# Single replacements in a nanobody against a DUF1617 family protein

The target was a DUF1617 family protein: MKKQLKNSEMVVMVQNLRPLLQLRNKIGYIAARNFRMLSTALTEYEAFKHDLINKYGEPDKDESGNETGTISIKVGSPNFKAFCDELAPFNEMEHEVELMTAKYEDTIGCLSGEEILLLDWMLED

The starting nanobody, numbered sequentially rather than by an antibody scheme, was: QLQLVESGGGLVQAGGSMRLSCAASRNIFIAIMGWHRQAPGKQRELVAKIVASKTYYADSVKGRFTISRDNTKNTVYLQMNSLKVEDTAVYYCAARYLFLETDYWGQGTQVTVSS

This is the structural model for those sequences.
């Protein structure tokens, strides 16, 4: 099934799929496929976001002073506002993504009601 | 699990060039790939990272080092040009998949720059 999705929507969808990646059944398989498709579609958006974080942020260090490889922007700072302002238009950009669907009957016994509601976009009768 | 193996290190004269490779045991297409280095008695520092087509370089190596990836070989490269004695360190490859939390590290490869 092909869908037109905003980058912001796909980020939420990926986050909601993560708990299903541990399932060893048909639902786990479909979740992993959709996670990969969405993550692939988000790759350039995430790369641009990382580019902005590198522009406005500082390298993180652990308690021993070693750089962790992550870079952060102080929340509430002018740099954080600038980052958010530059990122905002890209949140609305859309991509066509091909997703697998599962039957609602296949979720019985393996998904909670909350998971079913959050993942309704991949479920069909 | 993802395993990372660095290669290509060794001894090189100052002003010389060297190319490091990091072979991944699994697909790295949706991964943030990076190189870190640790000199004796110093803290480990990020050298370079790549996400899709976007790259980052530490100021100390900018213009001299280039990170690249070959997705068909699941390999990441660090081309190091105009090497200085200060670049002497153990170089580590690192990876994290987008939207997952686990960091993967290689065992490291020694780079020694002699004057």
């Amino acid at each position: 099934m092909k869908k037109q999705l905003k980058n912001s929507e796909m980020v939420v969808m990926v986050q909601n799929l993560r708990p299903l990646l541990q399932l060893r059944n048909k639902i786990g398989y479909i979740a992993a496929r959709n996670f990969r498709m969405l993550s692939t579609a988000l790759t350039e958006y995430e790369a641009f976001k990382h580019d902005l974080i590198n522009k406005y942020g500082e390298p993180d260090k652990d308690e021993s002073g070693n750089e962790t490889g992550t870079i952060s922007i102080k929340v509430g700072s002018p740099n954080f506002k600038a980052f958010c302002d530059e990122l905002a238009p890209f949140n609305e950009m859309e991509h066509e993504v091909e997703l697998m669907t599962a039957k609602y009957e296949d979720t019985i016994g393996c998904l909670s009601g909350e998971e079913i509601l959050l993942l309704d976009w991949m479920l069909e009768d | 699990q993802l395993q990372l193996v660095e290669s290509g290190g060794g001894l090189v004269q100052a002003g010389g060039s060297m190319r490091l490779s990091c072979a991944a045991s699994r697909n790295i297409f949706i991964a943030i790939m990076g190189w870190h280095r640790q000199a004796p008695g110093k803290q480990r520092e990020l050298v370079a990272k790549i996400v899709a087509s976007k790259t980052y370089y530490a100021d100390s190596v900018k213009g001299r080092f280039t990170i690249s990836r070959d997705n068909t070989k699941n390999t990441v490269y660090l081309q190091m040009n105009s090497l200085k004695v200060e670049d002497t360190a153990v170089y580590y490859c690192a990876a994290r998949y987008l939207f997952l939390e686990t960091d993967y590290w290689g065992q490291g490869t020694q780079v020694t720059v002699s004057s």

All structures and effects on binding described here came from computation, not from experiment.

## Step 1: K to I at position 54

The starting nanobody served as the reference, the design against which a variant was compared. Its K54, in CDR2, rested against target A47 and was replaced with I.

The replacement was predicted to be strongly deleterious, and the variant could not be placed reliably on the target. The rigid, branched I may have fitted poorly where a flexible, positively charged K could lie near the target's acidic D51.

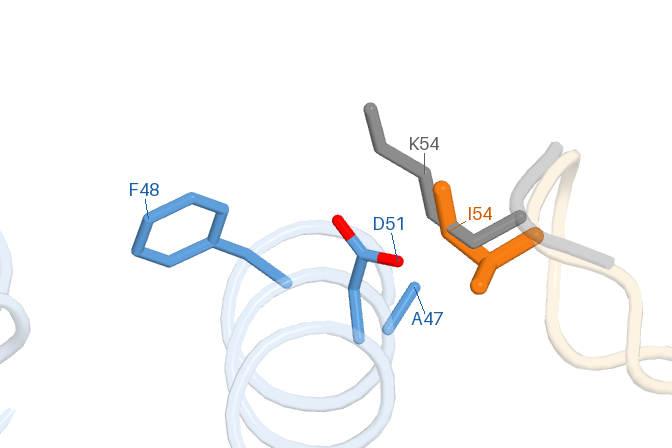
K to I at position 54, with the old side chain in gray, the new one in orange and target A47, F48 and D51 in blue. Only one of the repeated predictions is pictured each time, with dashes for its possible hydrogen bonds; the discussion ignores those that don't recur across predictions.

## Step 2: F to V at position 99

In CDR3, F99 packed against target V14, F35, S39, L42 and E46. Replacing it with V was predicted to be very harmful, so F stayed. No dependable model of the complex emerged, but V was probably too short to span the largely nonpolar patch that the ring had covered.

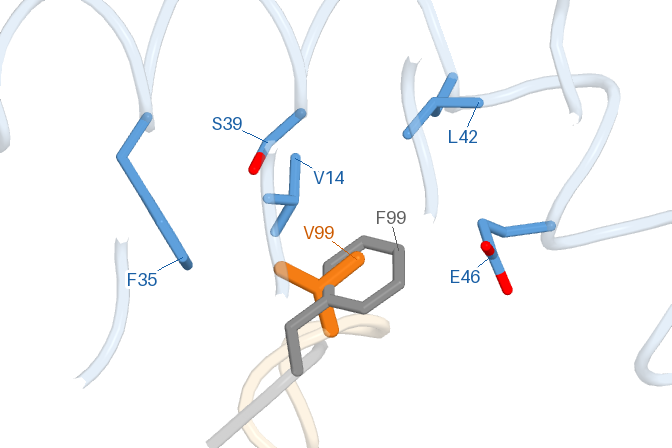
F to V at position 99, among target V14, F35, S39, L42 and E46.

## Step 3: F to L at position 29

F29 of CDR1, which lay against target T40, was changed to L. The predicted effect was neutral, and the reference kept F. L29 only grazed target T43, which suggested that the ring's contact with T40 had contributed little.

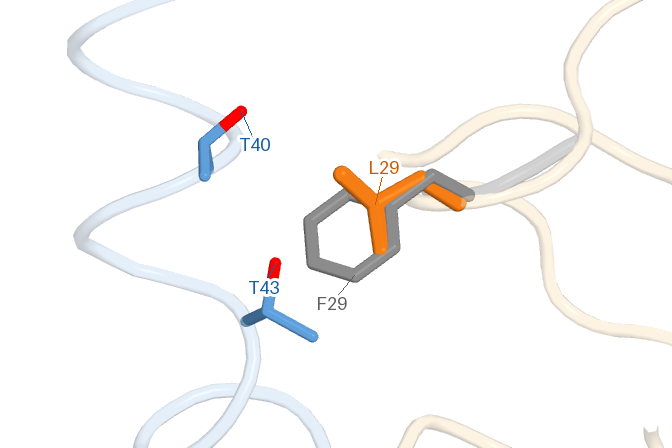
F to L at position 29, beside target T40 and T43.

## Step 4: L to W at position 100

W took the place of L100, a CDR3 residue in contact with target F35. This was predicted to be deleterious and was not adopted. The variant's position on the target was uncertain. Although aromatic rings can stack favorably, W may have been too bulky for the space beside F35.

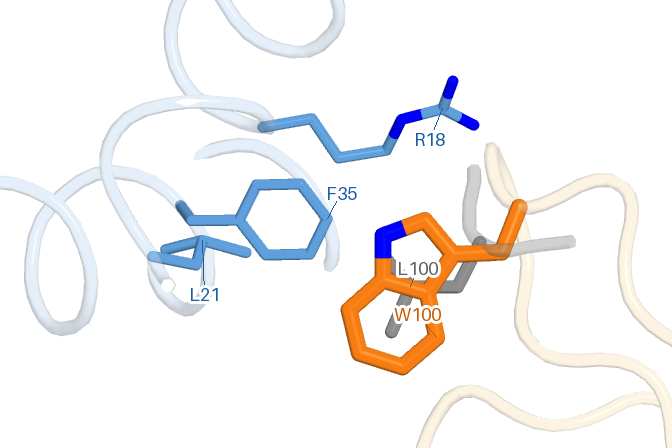
L to W at position 100, with target R18, L21 and F35.

## Step 5: L to Y at position 98

L98, also in CDR3, leaned on target E46 and was exchanged for Y. The prediction was strongly deleterious, and L remained. With no trustworthy structure for the variant, the cause stayed open, though a long, rigid ring might have crowded the target helix bearing E46.

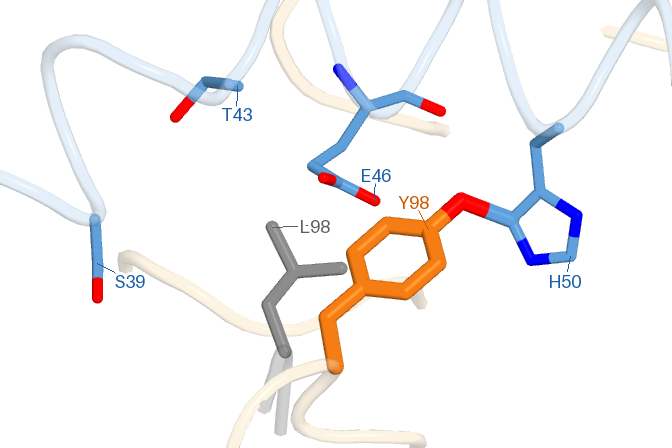
L to Y at position 98, facing target S39, T43, E46 and H50.

## Step 6: V to W at position 51

V51 in CDR2 touched A47 and H50, about one turn apart on a target helix. Putting W there was predicted to be very harmful, and the reference was unchanged. No convincing binding arrangement was found, perhaps because the fused rings needed more room than the helix face allowed.

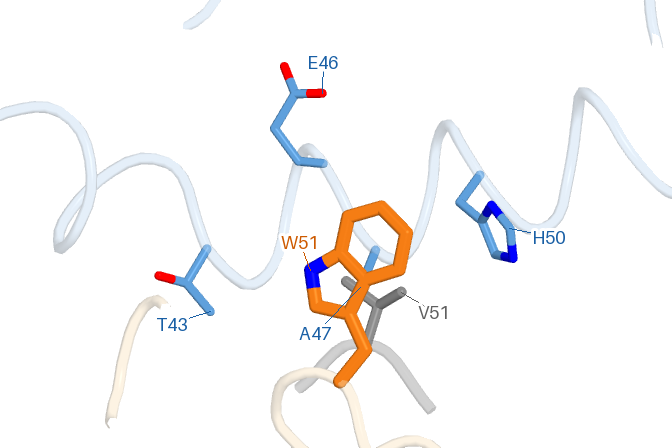
V to W at position 51, opposite target T43, E46, A47 and H50.

## Step 7: K to V at position 49

The CDR2 residue K49 donated a hydrogen bond to the backbone of G69 in a target loop. Its replacement with V was predicted to be severely deleterious, so K was retained. The complex could not be modelled with confidence. V has neither the reach of K nor a side-chain donor, and probably left that loop less well held.

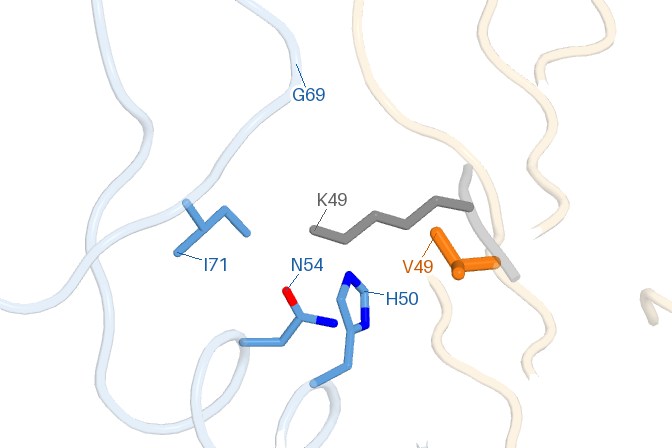
K to V at position 49, near target H50, N54, G69 and I71.

## Step 8: V to Y at position 51

V51, still against target A47 and H50, was next replaced with Y. The change was predicted to be harmless but offered no clear gain, and V stayed.

Y51 packed against target E46 and A47 and no longer against H50. In CDR1, F29 lost target T40, while I30 lost both S39 and T40. The ring seemed to have been accommodated by a shift that traded some contacts for another.

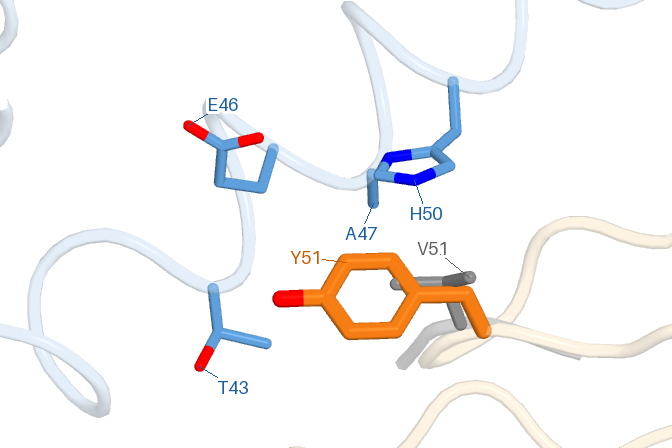
V to Y at position 51, alongside target T43, E46, A47 and H50.

## Step 9: F to L at position 99

L was substituted for F99, the CDR3 residue seated among target V14, F35, S39, L42 and E46. A very harmful effect was predicted, and F was kept. The variant had no reliable placement. Since L is also hydrophobic, the site appeared to depend on the size or flat shape of the ring as well.

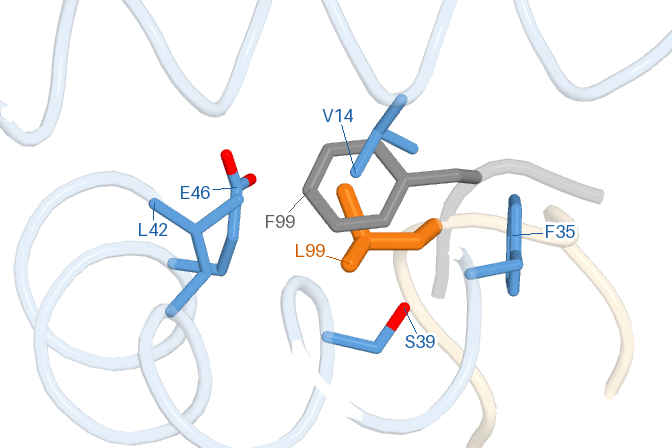
F to L at position 99, with target V14, F35, S39, L42 and E46.

## Step 10: V to A at position 51

The V51 side chain, which met target A47 and H50, was shortened to A. This replacement was predicted to be strongly deleterious and was dropped. Modelling gave no credible complex. A lone methyl group probably fell short of the helix, implying that this position could be underfilled as well as overfilled.

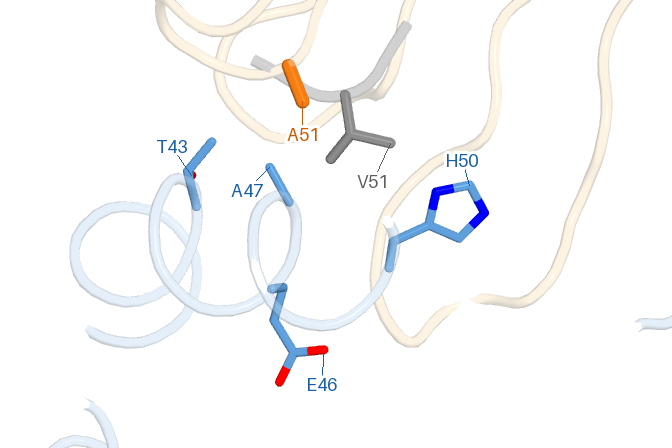
V to A at position 51, facing target T43, E46, A47 and H50.

## Step 11: I to T at position 30

I30 in CDR1 lay against target S39 and T40 and was replaced with T. The replacement was predicted to be beneficial, and this variant became the reference.

T30 touched the same two residues. Elsewhere, binder K49 came to rest against target H50 as binder I32 left it, and framework Q43 lost its hydrogen bond to the target's S64 backbone and its contact with G65. The contacts gave no clear explanation for the gain.

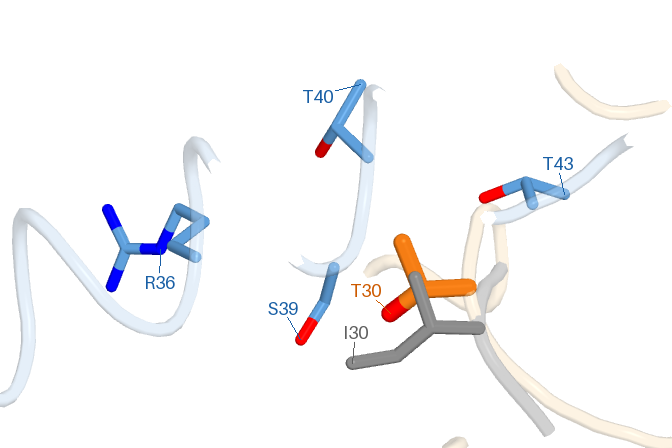
I to T at position 30, near target R36, S39, T40 and T43.

## Step 12: V to Q at position 51

In the reference carrying T30, V51 touched only target A47. Changing it to Q was predicted to be very harmful, so V remained. No secure placement was obtained. The polar amide may have been costly to bury without suitable hydrogen-bond partners.

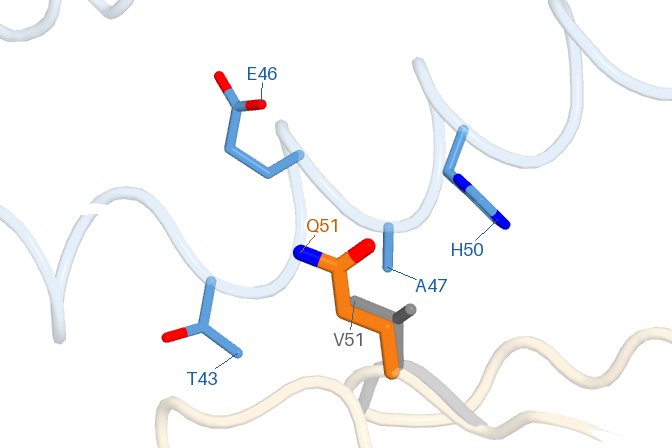
V to Q at position 51, laid onto the reference's pose, with target T43, E46, A47 and H50.

## Step 13: S to H at position 53

S53 of CDR2, which just brushed target E44, was exchanged for H. The outcome was predicted to be neutral, and H was not carried forward. H53 did form a hydrogen bond to E44, but such a bond may have done little more than replace bonds to water.

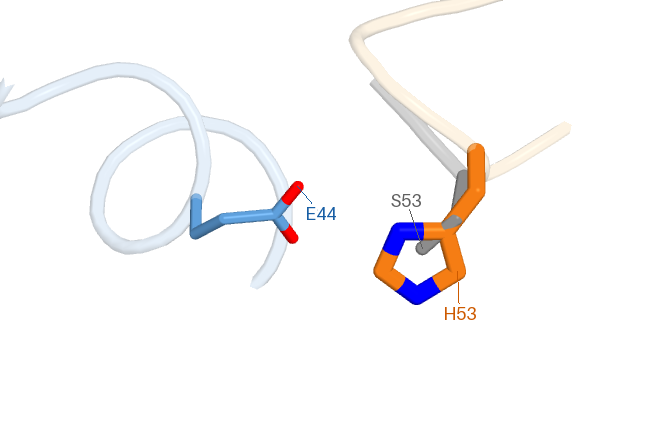
S to H at position 53, beside target E44.

## Step 14: K to F at position 49

In the current reference, K49 both packed against target H50 and formed a hydrogen bond with it. F at this position was predicted to be strongly deleterious, and K stayed. The binding geometry was unresolved. Together with the V variant, this suggested that nonpolar packing could not stand in for the flexible chain and charged amino group of K.

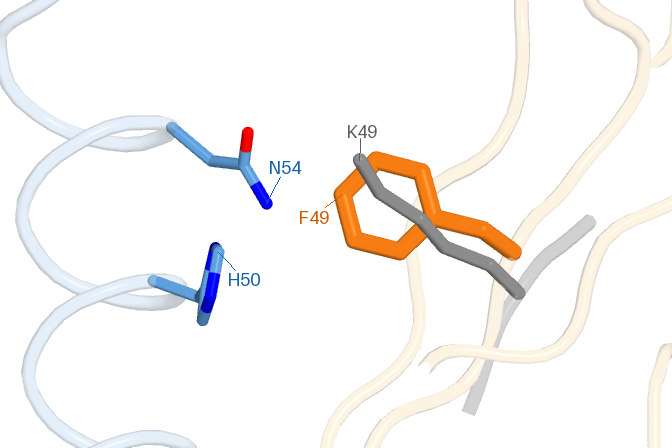
K to F at position 49, with target H50 and N54.

## Step 15: F to L at position 99

This replacement was repeated with T30 present. F99 contacted target V14, F35, S39, L42 and E46, and its backbone now made a hydrogen bond to target R18.

L was again predicted to be very harmful and was discarded. The variant yielded no dependable complex, so the gain in CDR1 apparently had not relieved the need for the ring.

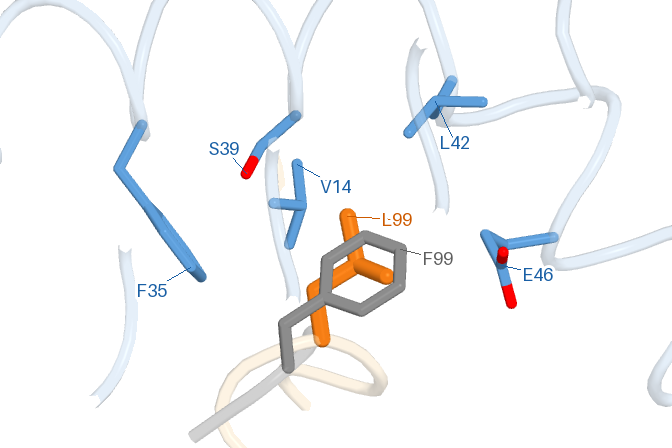
F to L at position 99, surrounded by target V14, F35, S39, L42 and E46.

## Step 16: T to L at position 30

T30, in contact with target S39 and T40, was replaced with L. This was predicted to be helpful, and the L30 variant took over as the reference.

L30 kept both contacts. In the framework, Q43 regained its hydrogen bond to the target's S64 backbone and its contact with G65, while the R44 backbone bonded to target N66. Packing was lost between binder K49 and target H50, and between binder L98 and target T43.

Hydrophobicity alone could not explain why L ranked above T and T above I. The shape of L may have let the nanobody settle more favorably overall.

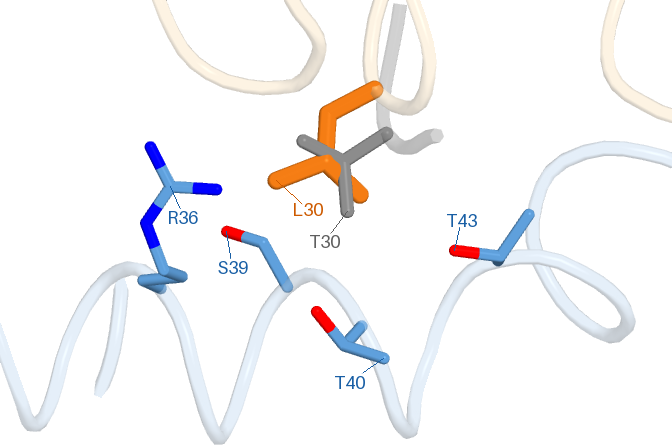
T to L at position 30, facing target R36, S39, T40 and T43.

## Step 17: V to L at position 51

With L30 in place, V51 lay against target A47 and H50, and it was lengthened to L. The effect was predicted to be beneficial, making this variant the reference.

L51 held both contacts and also reached target E46. Its extra carbon probably filled the space more completely, without the bulk of W or the polarity of Q. Y had reached E46 too, but had given up H50 and contacts made by CDR1.

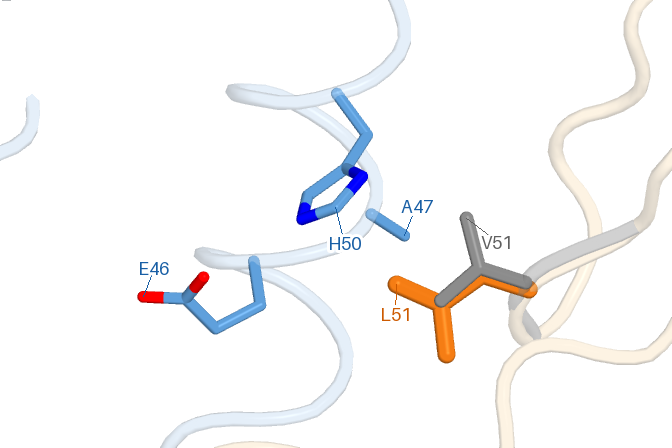
V to L at position 51, with target E46, A47 and H50.

## Step 18: F to L at position 99

In the reference carrying L30 and L51, F99 still touched target V14, F35, S39, L42 and E46, with its backbone bonded to R18. Replacing it with L was predicted to be severely deleterious, and F was preserved. Once more the nanobody could not be positioned confidently, suggesting that gains at both other sites did not compensate for the lost ring.

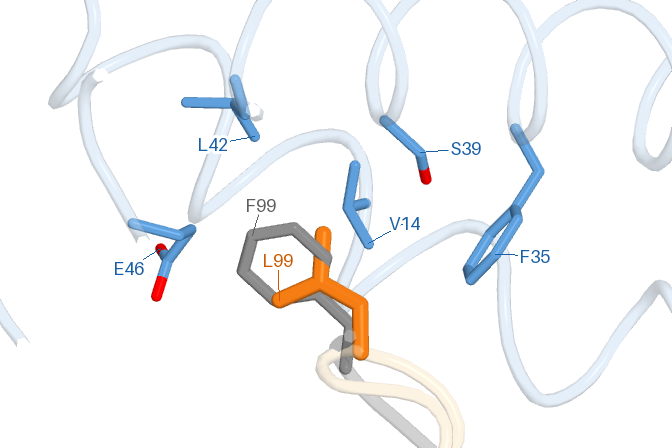
F to L at position 99, beside target V14, F35, S39, L42 and E46.

## Step 19: L to D at position 100

L100 of CDR3, now resting on target R18 as well as F35, was changed to D. The replacement was predicted to be very harmful, and L stayed. No reliable complex resulted. Although D could in principle pair with R18, it probably sacrificed nonpolar packing and put a charge against the F35 ring.

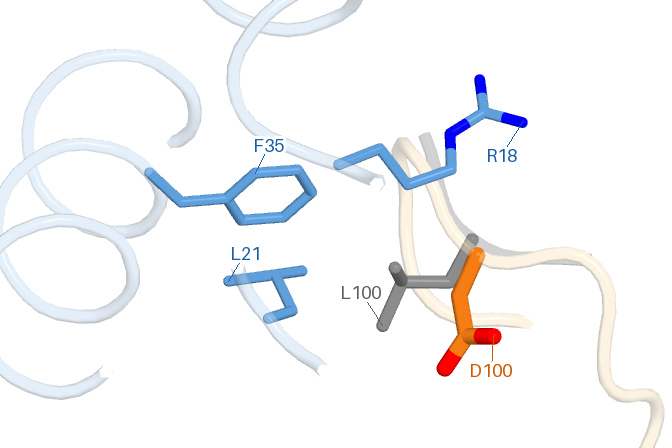
L to D at position 100, laid onto the reference's pose, with target R18, L21 and F35.

## I to L at position 30 and V to L at position 51

The best design overall was the reference from step 17: QLQLVESGGGLVQAGGSMRLSCAASRNIFLAIMGWHRQAPGKQRELVAKILASKTYYADSVKGRFTISRDNTKNTVYLQMNSLKVEDTAVYYCAARYLFLETDYWGQGTQVTVSS

It differed from the start at only these two positions. Together the replacements were predicted to be strongly beneficial, and the interface was modelled with confidence.

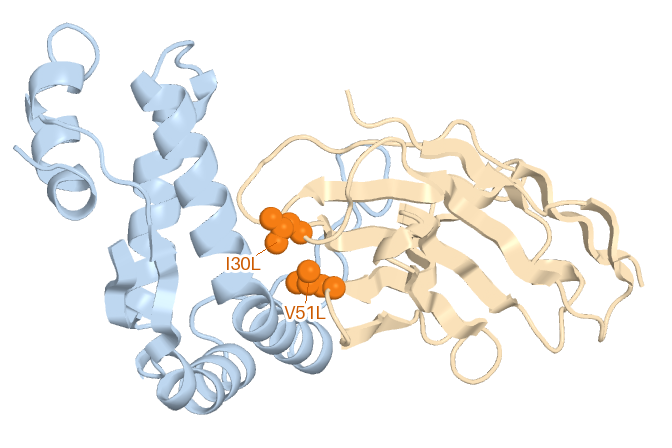
The final complex, with the target in pale blue, the nanobody in pale orange and its L30 and L51 side chains as orange spheres.

## What the predictions favored

In CDR3, the predictions favored F at position 99, against the target patch around V14, F35 and L42. Smaller aliphatic side chains there were consistently very harmful. L was preferred on either side, over Y at position 98 and over W or D at position 100.

In CDR2, they favored K at positions 49 and 54 over every hydrophobic replacement tried. Position 51 was best served by a medium-sized aliphatic side chain, L, spanning target E46, A47 and H50. Y was tolerated there, whereas tiny A, polar Q and bulky W were choices to avoid. In CDR1, L at position 30 suited target S39 and T40 best of the residues compared. The replacements at positions 29 and 53 made little difference, even when one added a hydrogen bond.

The final model also included hydrogen bonds from framework Q43, R44 and L46 to the target loop at S64 to E67, and a salt bridge from E101 to target R18. Binder I32 met target H50, and binder Y56 lay against target N54 and I71. These binder positions were never varied, so their side-chain preferences remained untested.